Designing a minibinder against a YceI-like protein

A methionine followed by a leucine, both on a loop of the target, gives this site its oily character. Nearby lie a tryptophan on a strand and a short stretch of helix bearing a lysine. The target is a lipid/polyisoprenoid-binding YceI-like domain-containing protein from Bacteroidota, and the binder is a helical miniprotein of 64 residues. Every structure and outcome here is computed from a model of the interface, and none is measured.

Target sequence: MKNKLILLTAMILIASAVIAQKKYSLDEANSKLTIEGTSSVHDWSMNSTIFSGTVLFETEENIPTSILDIKFSSKADKILSDNSIMDSKTHKALKAETHPDITFIFKSVKSYKKLKDAFSGEITGILSIAGKSKNITLSFSGKVHPSGAVNVKGVVPLKMTDFGVNPPTAMLGALKTGDDIKINYDFQFINQ

Starting binder sequence: SKREVFEEELKNYDLSEDEIKLARKEFKDMLENLPIADGMTKEEVREATKKLVAKIKELEKENQ

A model of the two together, with the target as the first chain:
């Protein structure tokens, strides 16, 4: 009688351990954050070189089944190109001296689906750039590595003007910077 | 340099002294204020100069 009850209790405790909340940290060295834009002369790109973040996942058997929280930050004056003069003009346009951090704060999951070690969906949150905050929806896709690391990637389309950043022009409008930009992120997260 | 390319291209047009002065002001303002300017090729500078001259000539027609 007692031995069978102890075995049943132990089996119940083991079964209850399959669902967990796990905090993952962004591994910047194995991650990439690229800003792409257009103009009347050529497309351009820049990279964020200092960024950090955390994701709190709900997991089943070490596979993410939902997102519970996200925090993300990028240094505005560490968004760089291969040209330091372009960098300086960009940092001024972003108001990096008074608003040094570009942030994303999670609000909710809009959709989430999982297939084996892969997952995808949409989330909502607050993106803050140059002192302006906007609610955005972004799409993501992710995959669990055999190592246990989680890769997450996506593209965030934005307009500079939505954040009070005016696309610059020159030469009586012969040269125009496009208002539309794309934020390409390819992040690796590691369990803390 | 980009300025040399601009000045060479500008010579291909029949421009008044006032038109040349405006073109040079606009080119200087571009170099100072437009982030993408530093990545422009020589051919892109020539094409932008051609477009600038066209816009200057259009402004003269509007002012007549």
């Amino acid at each position: 009688m007692k031995n069978k009850l102890i075995l049943l209790t132990a089996m119940i405790l083991i079964a209850s351990a399959v669902i967990a909340q796990k905090k993952y940290s962004l591994d910047e060295a194995n991650s990439k954050l690229t800003i792409e834009g257009t103009s009347s002369v050529h497309d351009w790109s820049m990279n964020s070189t200092i960024f950090s973040g955390t994701v709190l996942f709900e997991t089943e058997e070490n596979i993410p089944t939902s997102i519970l929280d996200i925090k993300f930050s990028s240094k505005a004056d560490k968004i760089l190109s291969d040209n330091s003069i372009m960098d300086s003009k960009t940092h001024k346009a972003l108001k990096a001296e008074t608003h040094p951090d570009i942030t994303f704060i999670f609000k909710s999951v809009k959709s989430y689906k999982k297939l084996k070690d892969a997952f995808s969906g949409e989330i909502t949150g607050i993106l803050s750039i140059a002192g302006k905050s906007k609610n955005i929806t972004l799409s993501f896709s992710g995959k669990v590595h055999p190592s246990g690391a989680v890769n997450v990637k996506g593209v965030v389309p934005l307009k500079m003007t939505d954040f009070g950043v005016n696309p610059p022009t020159a030469m009586l409008g012969a040269l125009k910077t496009g208002d539309d930009i794309k934020i390409n992120y390819d992040f690796q997260f590691i369990n803390q | 340099s980009k300025r040399e390319v601009f000045e060479e291209e500008l010579k291909n047009y029949d421009l008044s002294e006032d038109e040349i002065k405006l073109a040079r002001k606009e080119f200087k303002d571009m170099l100072e204020n437009l982030p993408i300017a530093d990545g422009m090729t020589k051919e892109e500078v020539r094409e932008a100069t051609k477009k600038l001259v066209a816009k200057i000539k259009e402004l003269e027609k509007e002012n007549q």

At the start, the binder's second and third helices flank the target's Met171 and Leu172. The binder loop between those helices reaches the target's Trp44, Lys89 and Pro168. Each design is made from the working design, the best so far, and compared with it.

If the binder undergoes E26Y, its complex with the target is predicted to form less readily. Glu26, in the second helix, lies against the target's Met171 and Leu172 and hydrogen bonds to the Leu172 backbone. Tyrosine keeps only the nonpolar contact with Leu172, which the binder's Leu59 now also reaches. The ring seems a poor substitute for a flexible chain with a polar tip.

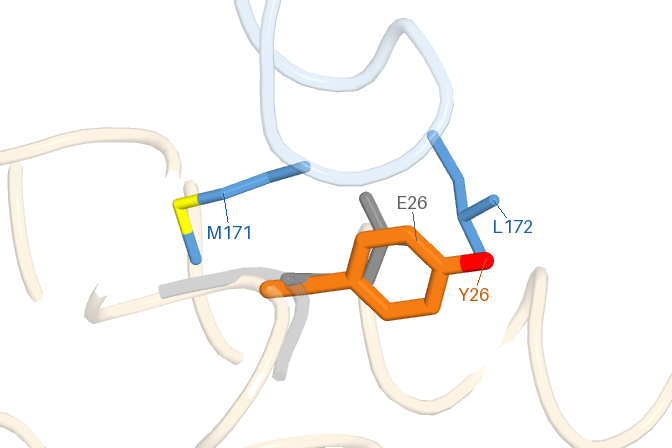
E26Y beside the target's Met171 and Leu172, with the old side chain gray, the new one orange and target residues blue. The close-ups each come from a single predicted structure, whose polar contacts are dashed; the text goes by what most predictions agree on, which may be fewer bonds.

Swapped into the working design, F6L/D38E impairs predicted binding. Phe6, in the first helix, only grazes the target's Met171, and leucine makes no lasting contact. In the binder loop, Glu38 keeps the contacts of Asp38 with the target's Asn83 and Ile85 and its salt bridge to Lys89. However, the binder's Leu34 loses its backbone hydrogen bond to Lys89. The longer acid may nudge the loop, though either mutation could be responsible.

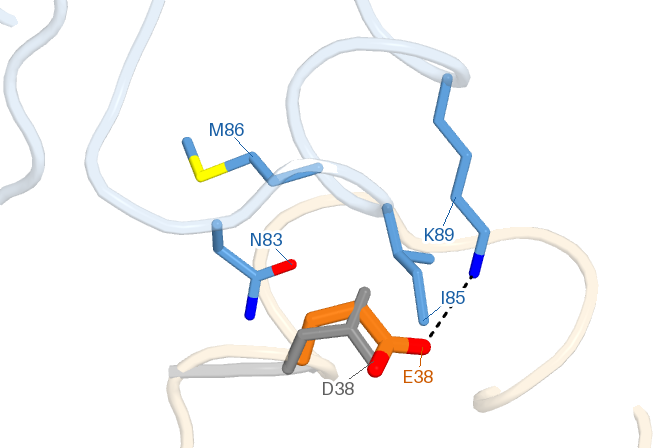
D38E with the target's Asn83, Ile85, Met86 and Lys89.

N33E/D38M on the binder: predicted binding is down against the working design. Asn33, at the end of the second helix, brushes the target's Lys89 and Pro168, whereas glutamate finds no steady partner. Met38 cannot form the salt bridge and only skims Asn83 and Ile85. The backbones of the binder's Leu31 and Leu34 also let go of Lys89, and Pro35 leaves Pro168, suggesting that the pair loosens this whole stretch.

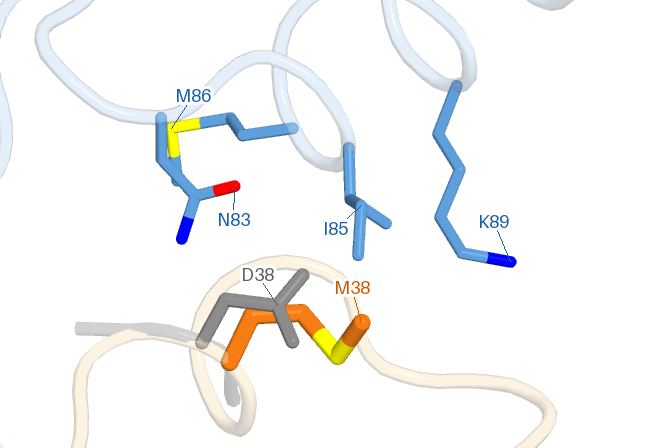
D38M with the target's Asn83, Ile85, Met86 and Lys89.

The calculations indicate that M30L/A48K strongly disfavors complex formation. Met30 in the second helix and Ala48 in the third both touch the target's Met171 and Leu175, and Met30 also reaches Ala170. The mutant cannot be placed reliably on the target, so its contacts are unknown. A long, charged lysine plausibly fits badly where a methyl group meets hydrophobic residues, but the two mutations are not separated.

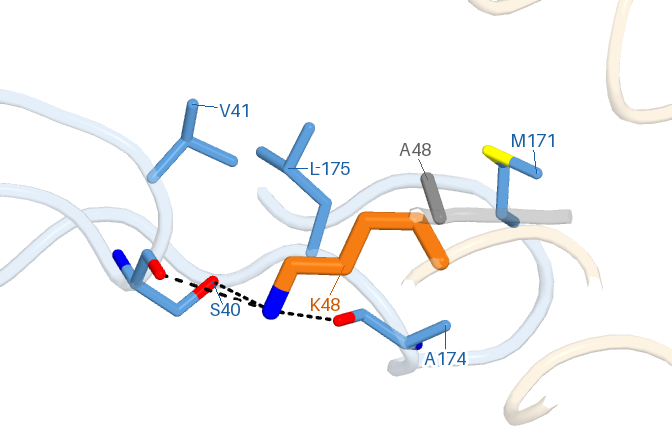
A48K near the target's Val41, Met171, Ala174 and Leu175.

With E26Q, the complex is expected to form about as readily as before. Glutamine retains the contacts with the target's Met171 and Leu172 and the hydrogen bond to the Leu172 backbone. Shape and polarity appear to matter more here than negative charge. The working design keeps Glu26.

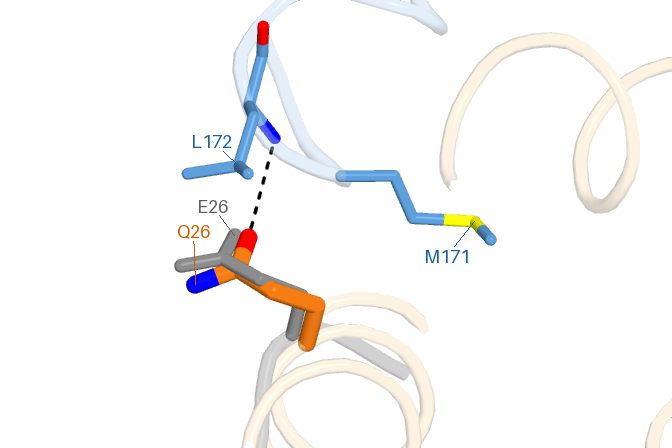
E26Q beside the target's Met171 and Leu172.

Introducing I36N/A48I severely impairs modelled binding. Ile36, in the binder loop, rests on the target's Trp44, and asparagine replaces that hydrophobic side chain with a polar one. Isoleucine puts branched bulk where Ala48 meets the target's Met171 and Leu175. Again no trustworthy arrangement emerges. Both designs that enlarge Ala48 share this result, which hints at limited room, although each carries another mutation.

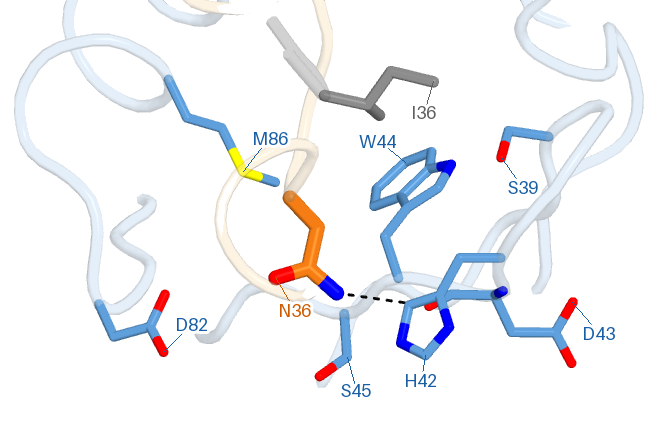
I36N among the target's Ser39, His42, Asp43, Trp44 and Met86.

E44Y on the binder: computed binding falls. Glu44, in the third helix, sits against the target's Val41 and His42. Tyrosine instead hydrogen bonds to the target's Ser40 backbone and touches Leu175, while the binder's Ile36 gains contact and a backbone hydrogen bond with His42. But the binder's Leu31 and Leu34 lose their bonds to Lys89, and Leu34 leaves Thr169. The gains on one side apparently fail to repay the losses on the other.

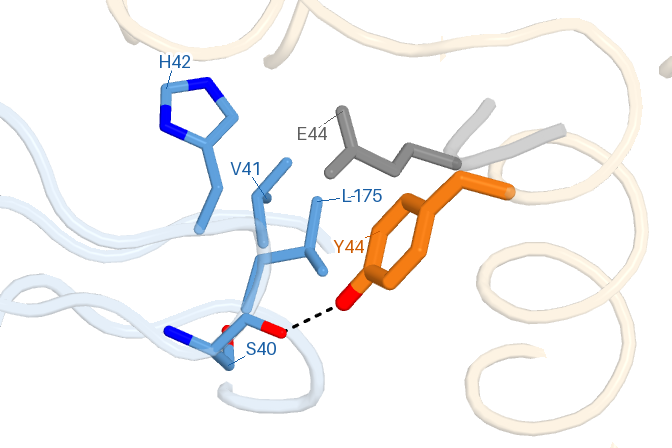
E44Y with the target's Ser40, Val41, His42 and Leu175.

The models indicate that L31M/I36N disfavors complex formation. Leu31, in the second helix, bonds to the target's Lys89 through its backbone, while Met31 merely brushes Asn83. Asn36 stays against Trp44 and adds a hydrogen bond to the target's Asp43 backbone, and the binder's Pro35 also meets Trp44. Meanwhile Leu34 loses Lys89, Pro168 and Thr169, a likely cost. Since Asn36 still allows a defined complex here, it is unlikely to explain the I36N/A48I result alone.

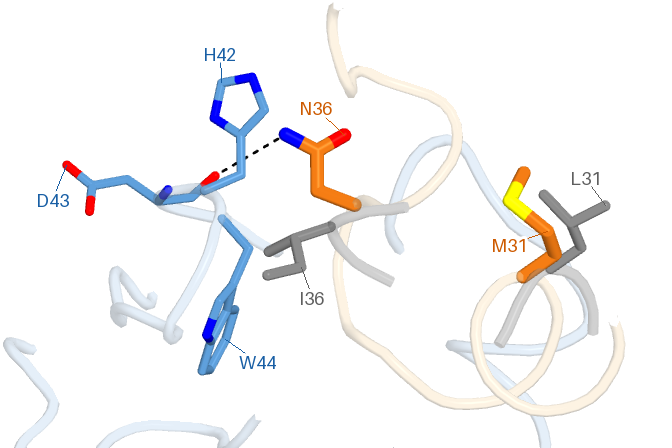
L31M/I36N with the target's His42, Asp43 and Trp44, the old binder overlaid on the new pose.

If the binder undergoes P35Q, the complex is predicted to form less readily. Pro35 nestles against the target's Lys89 and Pro168, but glutamine only grazes Met86, Thr90 and Pro168. Its binder neighbors suffer too: Leu34 loses its bond to Lys89, Ile36 leaves Trp44, and Asp38 leaves Asn83. Proline restricts the backbone, so it probably holds the loop in a shape that serves these residues.

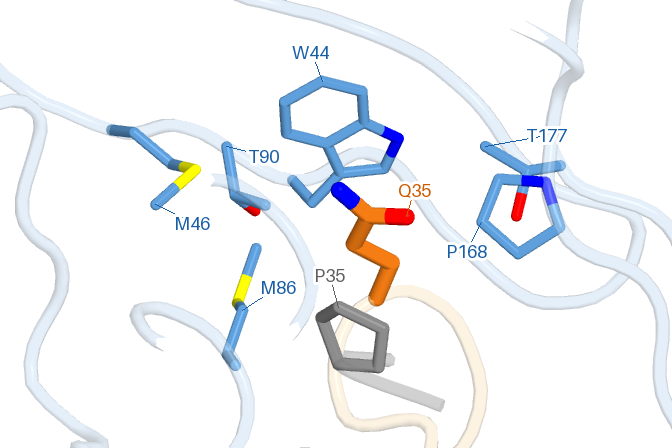
P35Q near the target's Trp44, Met86, Thr90 and Pro168, the old binder overlaid on the new pose.

Swapped into the working design, M30A/L34Y boosts predicted binding. Ala30 keeps only Met171 among the former partners of Met30. In the loop, Tyr34 covers the target's Pro168, Thr169, Ala170 and Leu175 as leucine does, and adds hydrogen bonding to the side chain and backbone of Thr177. The binder's Pro35 trades Pro168 for Ile85, Ile36 reaches Ser39, and Lys51 meets Ala174. The hydrogen bonds from binder positions 31 and 34 to Lys89 disappear, as does that from Glu26 to Leu172, so these are evidently dispensable in this setting. Alanine may make room for the ring, but neither mutation is tested alone. Both enter the working design.

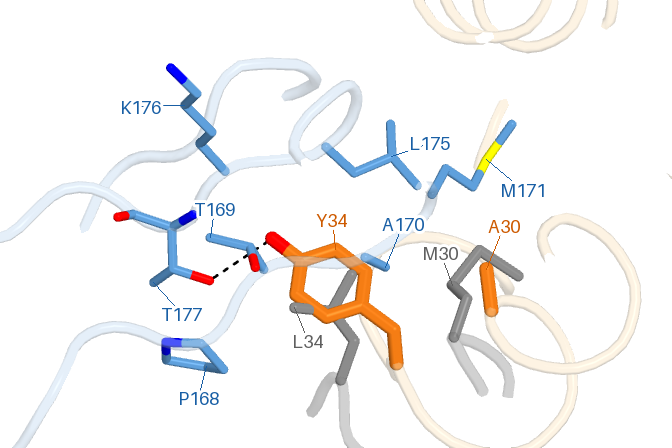
M30A/L34Y against the target's Pro168, Thr169, Ala170, Met171, Leu175 and Thr177.

V45I on the binder: predicted binding is flat. Neither valine nor isoleucine at this third-helix position makes steady contact with the target, so the extra carbon probably has little to act on. Val45 stays.

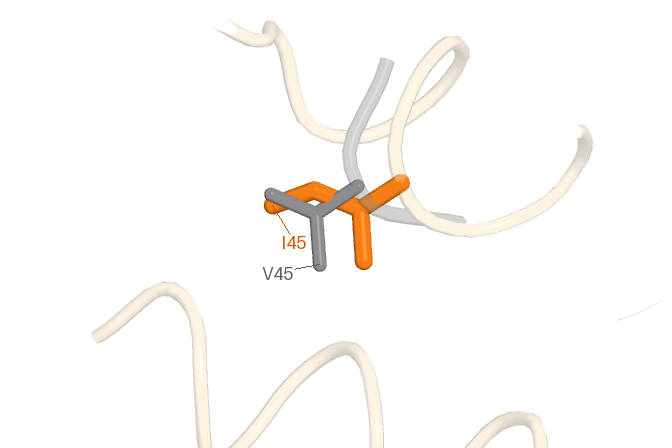
V45I, with no target residue close enough to be drawn.

The calculations indicate that I36L favors complex formation. In the working design, Ile36 touches the target's Ser39, His42 and Trp44. Leucine keeps Trp44 and exchanges the polar partners for Met86. The binder's Pro35 returns from Ile85 to Pro168, the Glu32 backbone bonds to Lys89, and Asp38 hydrogen bonds to Asn83. Moving the branch point one carbon outward seems to suit the hydrophobic surface of Trp44 and Met86 and to settle the loop. Leu36 joins the working design.

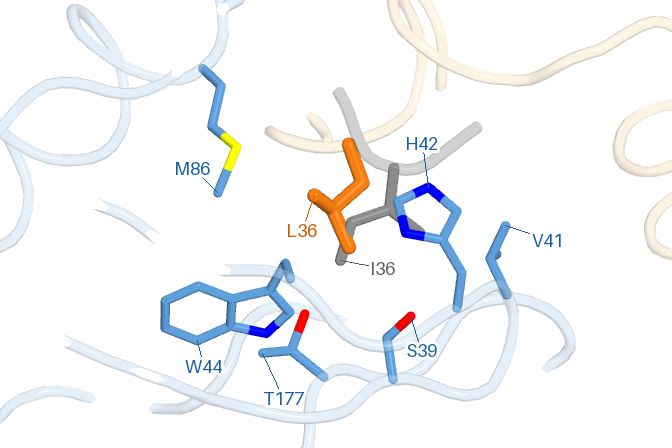
I36L among the target's Ser39, His42, Trp44 and Met86.

With D38P/L52R, the complex is expected to form far less readily. Pro38 still touches the target's Asn83, but lacks the hydrogen bond of aspartate and its contact with Ile85. In the third helix, Arg52 touches Met171 and Leu172 as Leu52 does, yet brings a charge to an oily patch. The binder's Glu32 loses its bond to Lys89, and Ala48 leaves Met171. Either mutation, or both, could account for the drop.

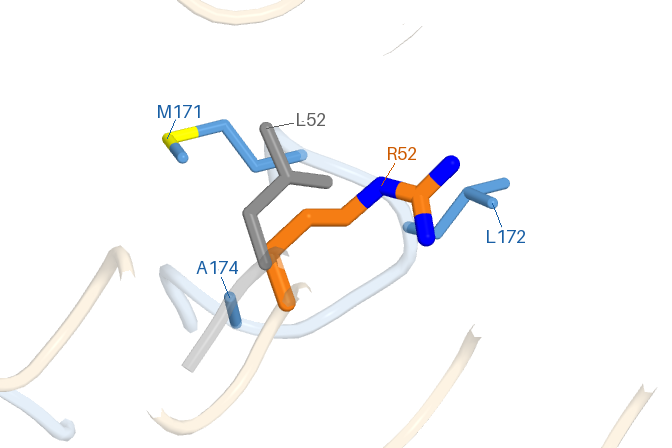
L52R with the target's Met171, Leu172 and Ala174.

Introducing N33K impairs modelled binding. Both asparagine and lysine make only glancing contact with the target's Lys89, so the contacts do not explain the result. Repulsion between the two lysines is one possibility.

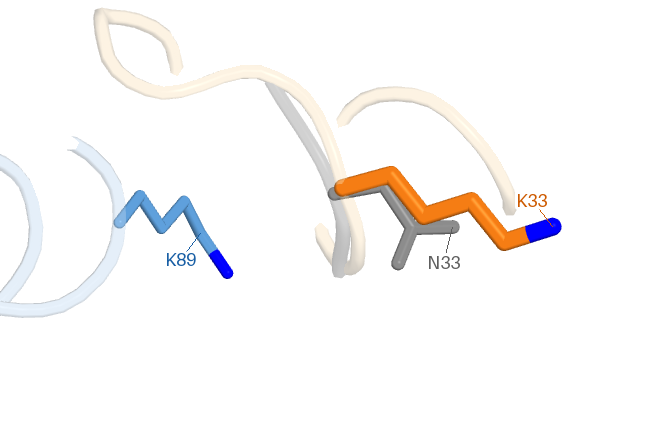
N33K beside the target's Lys89.

E26M/D38F on the binder: computed binding is sharply down. Met26 keeps the contacts of glutamate with the target's Met171 and Leu172. Phe38 touches Ile85 but cannot hydrogen bond to Asn83, while the binder's Glu32 loses Lys89 and Pro35 loses Pro168. The visible damage lies around the loop, which points toward position 38 without clearing Met26.

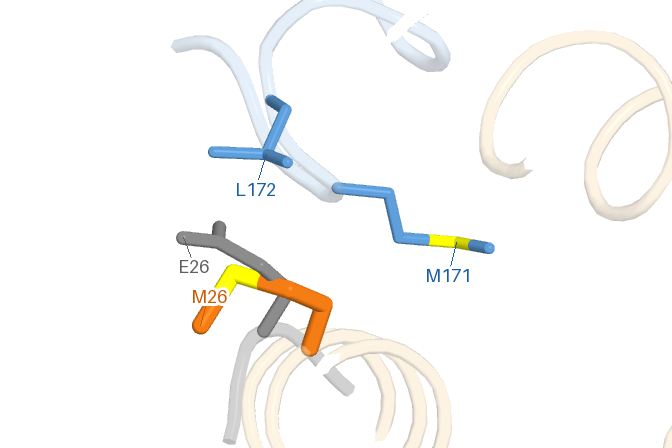
E26M beside the target's Met171 and Leu172.

The models indicate that P35N/G39Q strongly disfavors complex formation. Of the target's Met86, Lys89 and Pro168, all touched by Pro35, asparagine keeps only Lys89. The binder's Gly39 lies just within reach of Asn83, whereas glutamine meets His42. Tyr34 loses its bond to the Thr177 backbone, and Asp38 leaves Ile85. Proline and glycine both have unusual backbone preferences, so replacing them probably reshapes the loop, in keeping with P35Q.

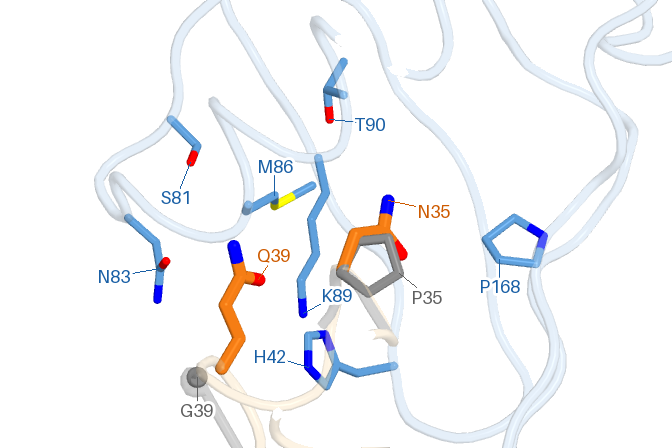
P35N/G39Q near the target's His42, Asn83, Met86, Lys89 and Pro168.

If the current working design undergoes E26Q, its complex is predicted to form about as readily. Glutamine keeps the target's Met171 and Leu172 and restores the hydrogen bond to the Leu172 backbone that Glu26 no longer makes. That bond seems to add little by itself, and Glu26 stays.

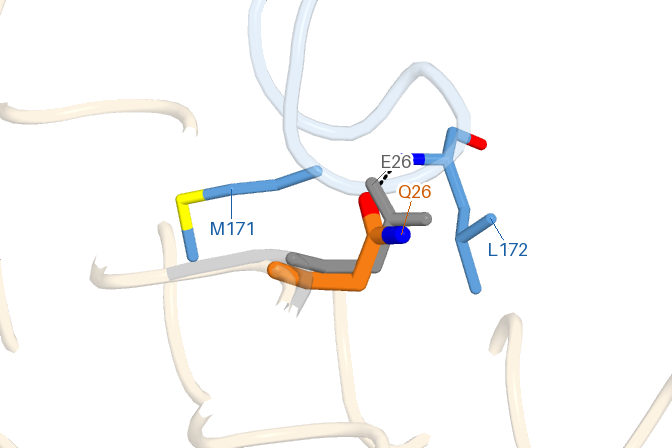
E26Q beside the target's Met171 and Leu172.

The best design overall carries M30A/L34Y/I36L. It is predicted to bind far better than the starting binder, and its interface is modelled with confidence.

Final binder sequence: SKREVFEEELKNYDLSEDEIKLARKEFKDALENYPLADGMTKEEVREATKKLVAKIKELEKENQ

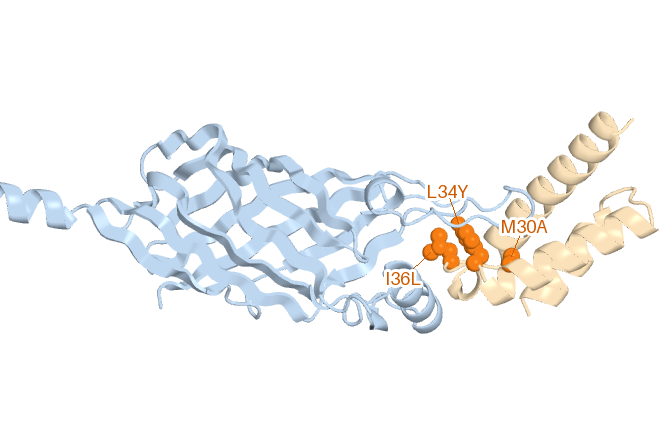
The whole final complex, with the target pale blue, the binder pale orange and the side chains that differ from the start as orange spheres.

The predictions favor a binder that surrounds the target's Met171, Leu172 and Leu175 with mostly nonpolar side chains: Phe27, Ala30, Met40, Ala48 and Leu52. At the edges, position 26 accepts glutamate or glutamine, and Glu44 is preferred to tyrosine beside the target's Val41 and His42. In the binder loop, they favor Tyr34, paired with Ala30, reaching across Pro168 to Thr177; a rigid Pro35 against Lys89 and Pro168; Leu36 on Trp44 and Met86; and a short acid, Asp38, beside Asn83. They disfavor tyrosine at 26, lysine at 33 and the loss of Pro35. On the less certain evidence of paired mutations, they also argue against enlarging Ala48, placing a charge at 52, or replacing Asp38 or Gly39. An added hydrogen bond is generally not favored when the loop gives up its hold on the target to make it.